The target is an isochorismatase-like domain-containing protein from a Thermoplasmata archaeon.

Target sequence: MVEIQESSFGSITVRGRRYNHDVWILADGSVEERKGGYHMFLEAEVQTLIKKGTEVIVVGTGTSGCVEIDPSAEQLARARGIEIVCDITPRAVEEYNRLTSKGKKVAAAFHVTC

Starting nanobody, numbered sequentially along the chain: QVQLVESGGGSAQPGGSLRLSCAVSGSLPSLLRMGWFRQAPGKQRELVARIDKADGSTNYADSVKGRFTISRDNGWNTVYLQSNSLKPEDSAVYYCNVRDYDEALRRQINYWGQGTQVTVSS

The predicted pose of the binder on its target:
Amino acid sequence: MVEIQESSFGSITVRGRRYNHDVWILADGSVEERKGGYHMFLEAEVQTLIKKGTEVIVVGTGTSGCVEIDPSAEQLARARGIEIVCDITPRAVEEYNRLTSKGKKVAAAFHVTC
Amino acid sequence: QVQLVESGGGSAQPGGSLRLSCAVSGSLPSLLRMGWFRQAPGKQRELVARIDKADGSTNYADSVKGRFTISRDNGWNTVYLQSNSLKPEDSAVYYCNVRDYDEALRRQINYWGQGTQVTVSS
């Protein structure tokens, strides 16, 4: 079964539980509320998401792609050998499910609105 | 080898104007949008203005609506920011940003310029 069943404007369903806010998913699968960045994906978020042996960070930028990746976030991820994969949230969900199905240690940030 | 080169920054008096330009070179096979961001010391980088290629729609930060205008040339090789009625709070480094889609990697790619300083005297 896929890890993320659904995303729609304003919500995302992870392992059967619906969240009506932005989420972080850590590499161990735990889900937290995403805070602090809004429409910028920040270096501080990478510091949170690289815990637990992360290999890849997936960033869902919203249904219209409003989130930008701050260059400092990319720099930190690159310094740690971690790839950031970003796309609009519907496609980022597909990529998250694909990577986790292949056994990758994936962390994520999903913006669920615009 | 995408390169973004900003120009047009500098000093202005309150109420003045500056026109920023960003020359974009290299291959952008699936260009999605171009835009301007800015960052003042100690602050988070923020959107100033964005223009989408698919429909030409624009989006502006509330703080610049009615004062700043984003535009581009017909070939999408240059994006401009006409910055009128400048205020001291507009002082920041302004960055050009281009978003492209990489079909082979199935992901969005962002390119950033080096930035150009805008300083509005208080």

All structures and binding effects described here are computed predictions, not measurements.

The first variant is R107F. Binder R107, in CDR3, forms a salt bridge with target E83 and rests against target V85. The mutation appears in the model to impair binding severely, and the starting nanobody remains the best design so far. The variant cannot be placed reliably on the target. Phenylalanine could offer V85 a nonpolar surface but has no charge to pair with E83, which is the likely problem.

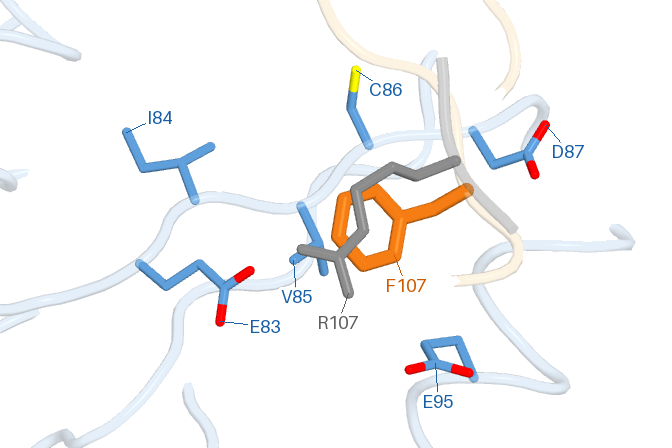
R107F beside target E83, V85 and neighboring residues, with the old side chain gray, the new one orange and the target blue. These views use one predicted model apiece and draw its polar contacts as dashes; some don't hold up in repeat predictions, and the text doesn't count them.

R107K changes the same salt-bridging arginine. The substitution enhances predicted affinity and is carried forward. K107 keeps the contacts with target E83 and V85. Nearby, binder Q108 gains a hydrogen bond to target D87, and binder R106 comes to rest against target R98. The positive charge seems to be what position 107 needs, and the slimmer lysine may let the neighboring CDR3 residues settle better.

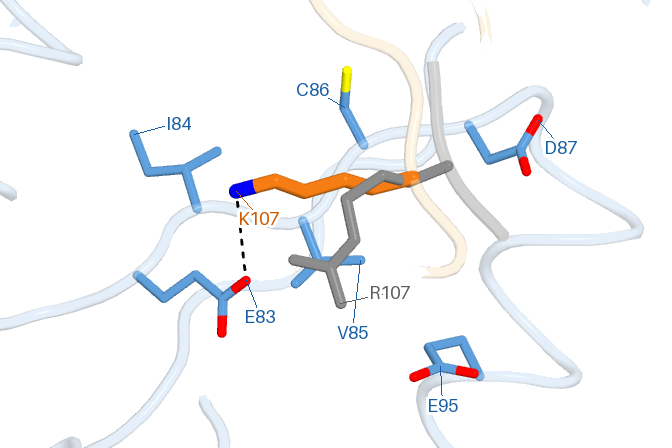
R107K with target residues E83 to D87 and E95.

R33G alters a CDR1 arginine that hydrogen-bonds to the backbone of target S64 and G65. Compared with the best design so far, it is predicted to reduce affinity sharply and is not kept. No dependable binding geometry emerges. Glycine has no side chain to reach this target loop, and it may also make the binder backbone more flexible.

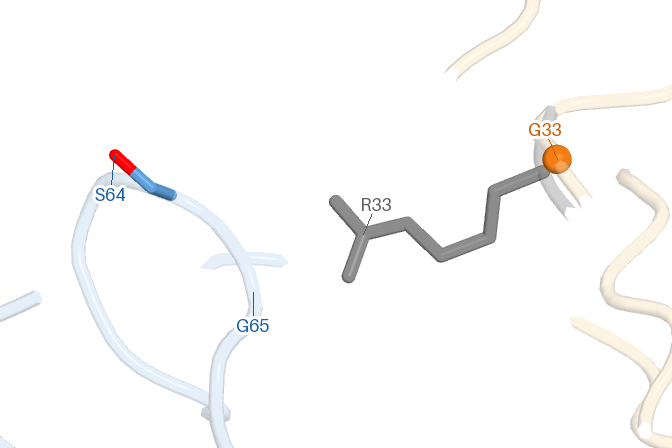
R33G, overlaid on the earlier design's pose, with target S64 and G65.

R99Y+N110R changes two CDR3 positions. Binder R99 hydrogen-bonds to the backbone of target G65 and V67 and forms a salt bridge with target E68, while binder N110 only grazes target E68, I69 and C86. When modeled, the pair appears to weaken binding greatly and is set aside. The position of the nanobody becomes uncertain. Tyrosine cannot reproduce the charge and multiple hydrogen-bond donors of arginine, but this variant does not separate that loss from the effect of a larger residue at 110.

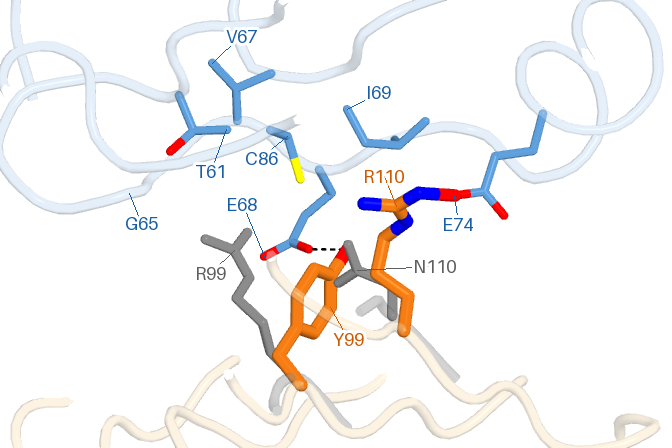
R99Y+N110R with target G65, V67, E68, I69 and C86 among the residues drawn.

R106W replaces a CDR3 arginine that lies against target R98, close to a charge of its own sign. The substitution greatly reduces predicted affinity and is dropped. The model finds no trustworthy arrangement of the complex. Removing a repulsion might have helped, so the earlier contacts do not explain the result. One possibility is that a flexible cation suits this helical surface, which also carries target E95, better than a rigid ring does.

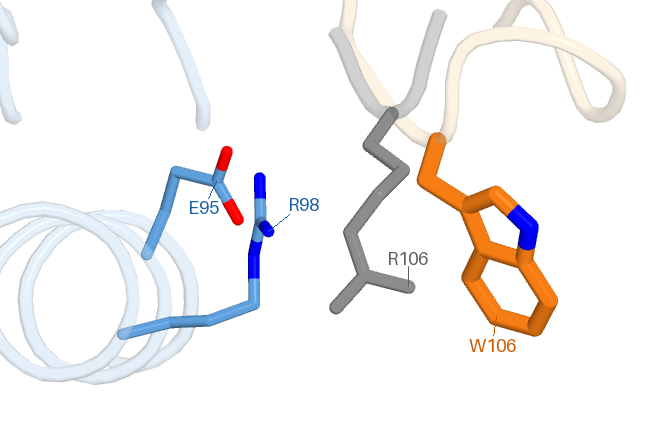
R106W with target E95 and R98.

R50L+R99T combines a change in CDR2, where binder R50 brushes target G65 and C66, with another replacement of R99, which holds target G65, V67 and E68. Relative to the best design so far, the pair is predicted to lower affinity by a wide margin and is not retained. Its placement on the target is unreliable. Both mutations remove a long, positive side chain from the vicinity of an acidic target loop, and either or both could be responsible.

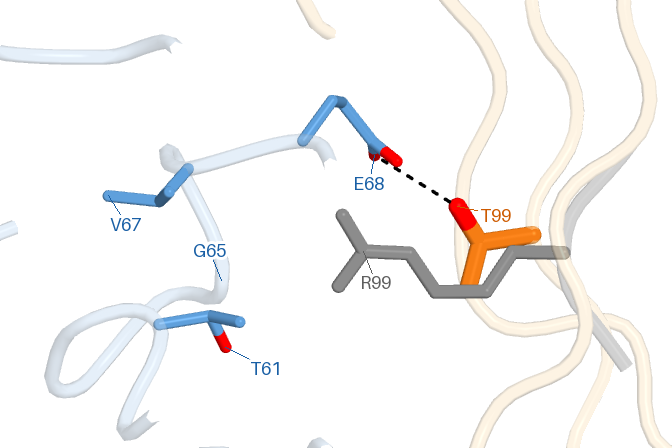
R99T with target T61, G65, V67 and E68.

R50K alone replaces the arginine that lightly touches target G65 and C66 with another cation. In the model it appears to impair binding strongly, and R50 stays. K50 makes only marginal contact with target S64. Binder R33 loses its hydrogen bond to the S64 backbone and gains a salt bridge with target E68, while binder F37 loses contact with target M40. These shifts do not clearly account for so large an effect, but they suggest that R50 helps position its neighbors in a way that charge alone cannot.

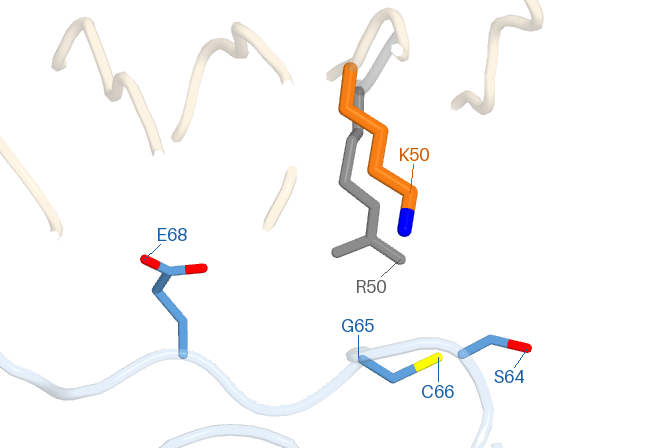
R50K with target S64, G65, C66 and E68.

R99E reverses the charge of the binder residue that engages the target G65 and V67 backbone and the E68 side chain. The substitution causes a large fall in predicted affinity and is discarded. No well-defined complex is obtained. Glutamate normally cannot donate hydrogen bonds to backbone carbonyls, and it would probably be repelled by E68.

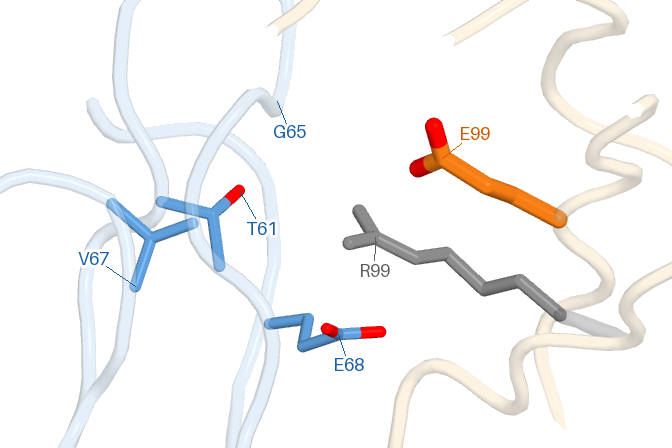
R99E with target T61, G65, V67 and E68.

Q108R alters a CDR3 residue that lies along a target strand. Binder Q108 shares a backbone-to-backbone hydrogen bond with target C86, contacts C86 and D87, and hydrogen-bonds to D87. Against the best design so far, the mutation is predicted to reduce affinity substantially and is not adopted. The model cannot settle on how the variant binds. Although arginine could in principle pair with D87, it may be too long for this site, and its charge may be unwelcome near target R91.

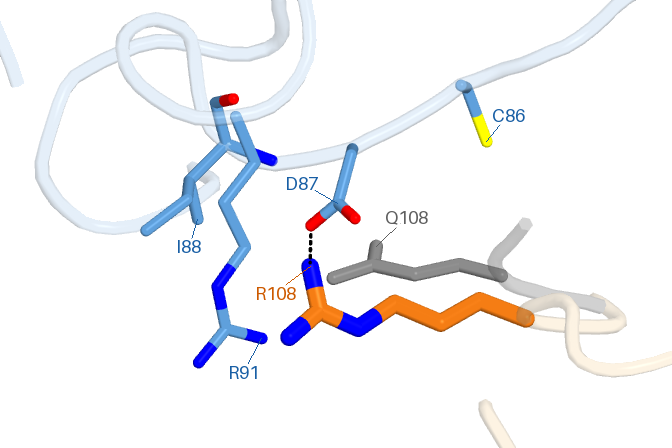
Q108R with target C86, D87, I88 and R91.

Q108L replaces the same glutamine, beside target C86 and D87, with a nonpolar residue. The modeled change appears to enhance binding, and the best design so far now carries R107K+Q108L. L108 gives up the hydrogen bond to D87 but keeps the backbone bond to C86 and the contact with both residues. Binder R33 trades its bond to the target S64 backbone for a salt bridge with target E68, binder Q44 gains a bond to the target G37 backbone, and binder R106 moves off target R98. A compact hydrophobic side chain probably fits against the strand well enough to outweigh the lost polar contact.

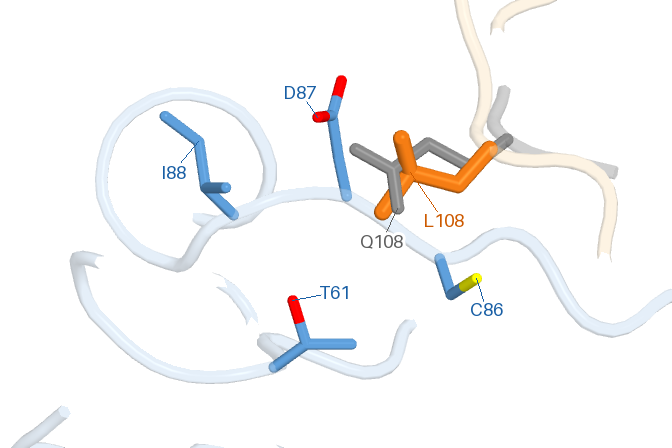
Q108L with target T61, C86, D87 and I88.

L108W enlarges the leucine that rests on target C86 and D87 and pairs with the C86 backbone. The substitution markedly reduces predicted affinity, so leucine is retained. The variant has no reliable binding mode. Hydrophobicity alone is apparently insufficient, and the broad indole ring may keep the two backbones from approaching closely.

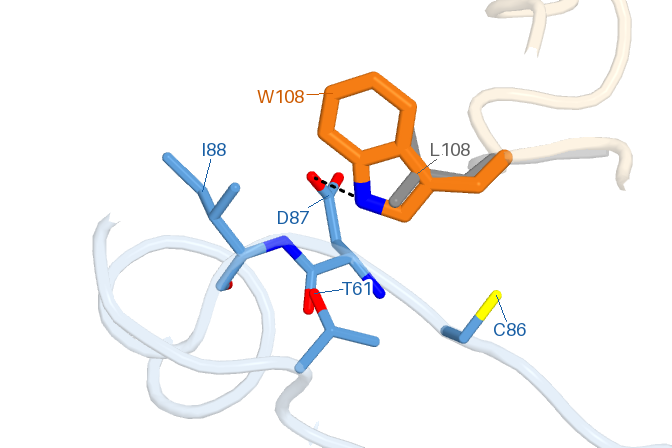
L108W with target T61, C86, D87 and I88.

R99K puts a different cation in place of the arginine bound to target G65, V67 and E68. Compared with the best design so far, it is predicted to weaken binding considerably and is not kept. The location of the nanobody is again poorly defined. Since the charge is conserved, the likely requirement is the guanidinium group itself, whose flat array of donors can span backbone carbonyls that the shorter lysine cannot reach together.

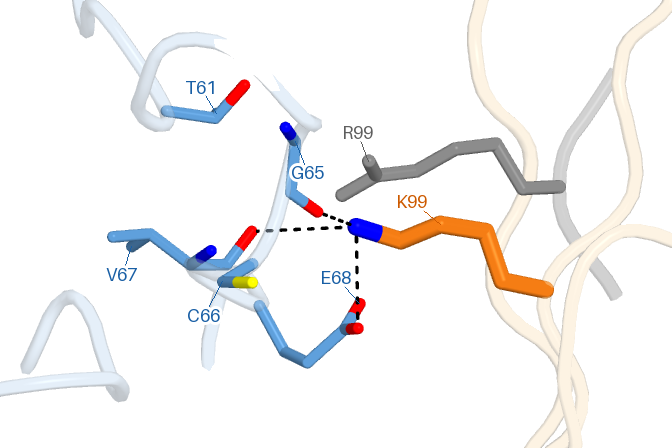
R99K with target T61 and G65 to E68.

R99Q offers a neutral hydrogen-bond donor to the same target residues, G65, V67 and E68. As modeled, it appears to impair binding severely, and R99 remains. No convincing complex results. The amide is shorter than arginine and has fewer donors, consistent with a site that needs both the reach and the geometry of the original side chain.

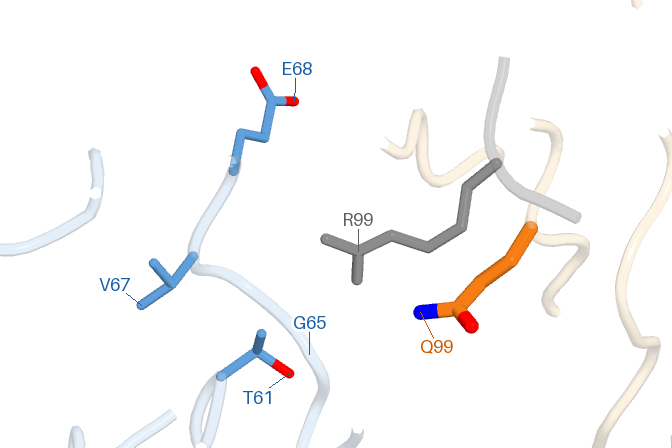
R99Q with target T61, G65, V67 and E68.

N97S+Y101T shortens two CDR3 side chains. Binder N97 hydrogen-bonds to target E68, and binder Y101 has only slight contact with target D87 and R91. The double substitution greatly reduces predicted affinity and is not carried forward. Neither new residue touches the target consistently, although binder R45 gains contact with target M40. Losing the bond to E68 is a plausible cause, but the smaller residue at 101 may also contribute.

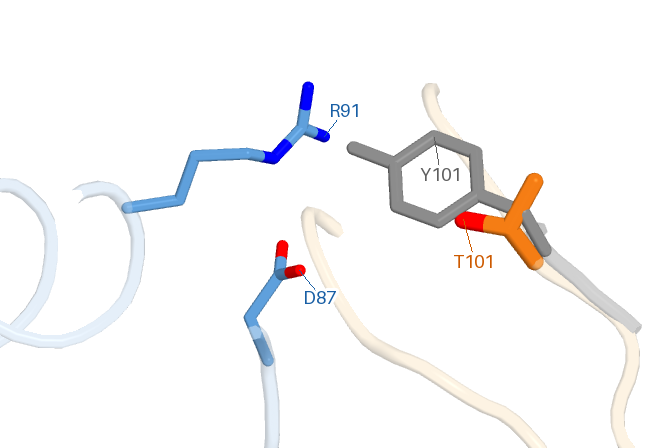
Y101T with target D87 and R91.

N97P+L108W changes the asparagine bonded to target E68 and the leucine lying against target C86 and D87. Relative to the best design so far, the pair is predicted to reduce affinity sharply and is set aside. P97 only grazes E68. W108 still contacts C86 and D87 and hydrogen-bonds to D87, but the backbone pairing with C86 is gone. The wider interface also shifts: binder Q44 loses target G37 and M40, and binder R33 exchanges E68 for the target S64 backbone, while binder R45 and N110 gain polar contacts with target D70 and E74, respectively. The lost pairing supports the idea that tryptophan is too bulky at 108. Because L108W is already unfavorable alone, the cost of the proline is unknown.

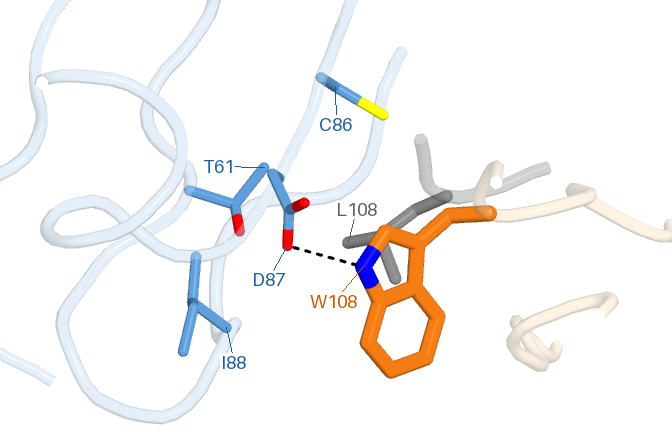
L108W with target T61, C86, D87 and I88.

Y101R+N110D introduces opposite charges at two lightly engaged CDR3 positions. Binder Y101 skims target D87 and R91, and binder N110 skims target E68, I69 and C86. In the model the pair appears to enhance binding, and both mutations join the best design so far. R101 forms a salt bridge with D87 and lies against R91 despite their like charges. D110 contacts E68 and hydrogen-bonds to the I69 backbone. Binder R45 gains contact with target M40, and binder W112 with M40 and E68. Binder R99 loses its salt bridge with E68, which suggests that its backbone hydrogen bonds are its more important role. Turning marginal contacts into specific ones probably explains the gain, although neither mutation can be credited separately.

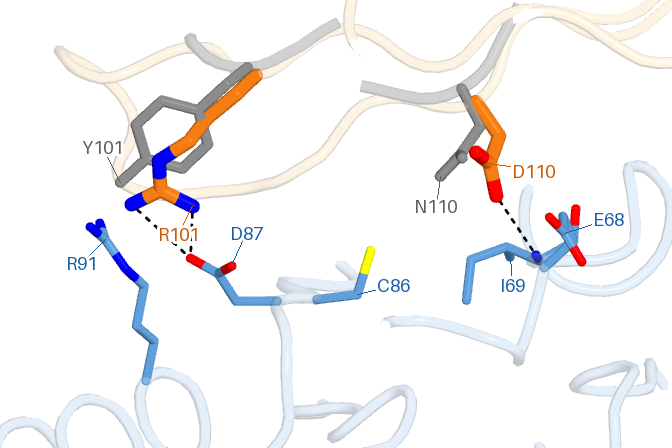
Y101R+N110D with target E68, I69, C86, D87 and R91.

R33I replaces the CDR1 arginine, which now bonds to the target G65 backbone and forms a salt bridge with target E68. The substitution produces a large drop in predicted affinity and is not retained. The variant cannot be positioned with any certainty. Isoleucine supplies bulk that glycine lacks, yet neither offers side-chain donors or charge, so the polar end of R33 is probably what matters.

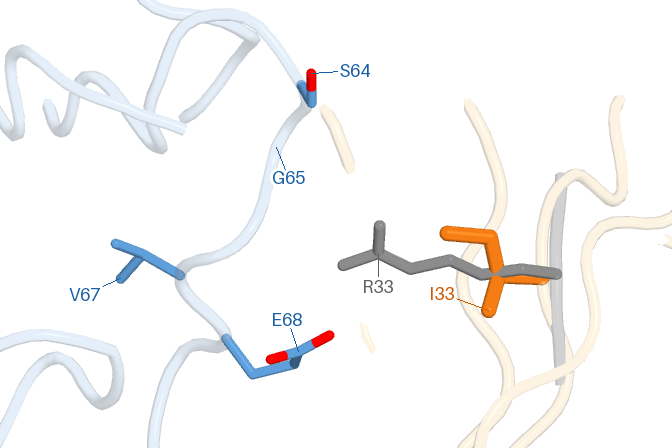
R33I, overlaid on the earlier design's pose, with target S64, G65, V67 and E68.

S30N alters a CDR1 serine that has no consistent contact with the target. Compared with the best design so far, it is predicted to leave affinity about the same, and serine is kept. N30 likewise stays clear of the target. Binder D110 loses its contact with target E68 and binder W112 its contact with target M40, with no evident cost. Position 30 seems to lie outside the interface, where a small polar exchange matters little.

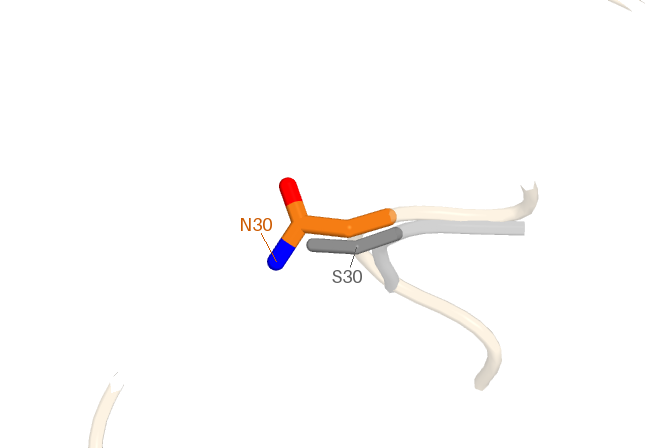
S30N, with no target residue close enough to be drawn.

The best design overall carries Y101R+R107K+Q108L+N110D. It is predicted to bind far better than the starting nanobody, and its interface is modeled with confidence.

Final sequence: QVQLVESGGGSAQPGGSLRLSCAVSGSLPSLLRMGWFRQAPGKQRELVARIDKADGSTNYADSVKGRFTISRDNGWNTVYLQSNSLKPEDSAVYYCNVRDRDEALRKLIDYWGQGTQVTVSS

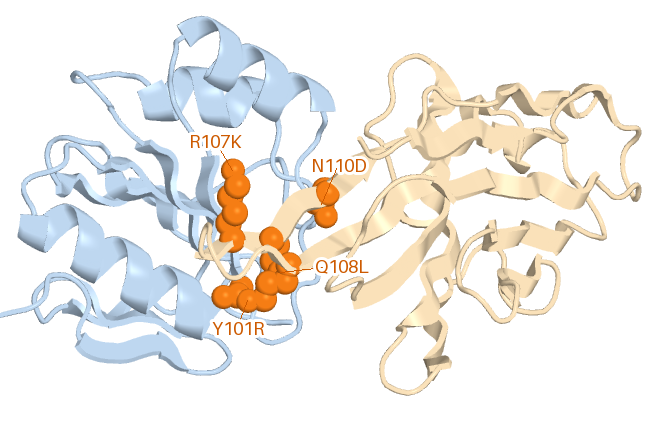
The whole final complex, with the target pale blue, the binder pale orange and the side chains that differ from the start as orange spheres.

The predictions favor a binder that holds the target loop from G65 to I69 with arginines. Binder R99 bonds to the G65 and V67 backbone, R33 engages G65 and E68, and R50 forms a salt bridge with E68 in the final model. Lysine is a poor substitute at both 50 and 99. Binder N97 is best left in place and D110 is favored together with R101, though these positions are changed only in pairs.

Along the target segment from E83 to D87, the models favor a cation at binder position 107, preferably lysine, and a medium-sized hydrophobic residue at 108 that preserves backbone pairing with target C86. Binder R101, E103 and R106 meet target D87, R91 and E95, respectively, with opposite charges. Framework residues F37, Q44, R45 and W112 together cover target M40, L42 and P71, but their importance is untested. The predictions argue against replacing binder R33, R50 or R99, placing aromatic rings at 106, 107 or 108, or lengthening 108 to arginine, even where a charge match looks attractive.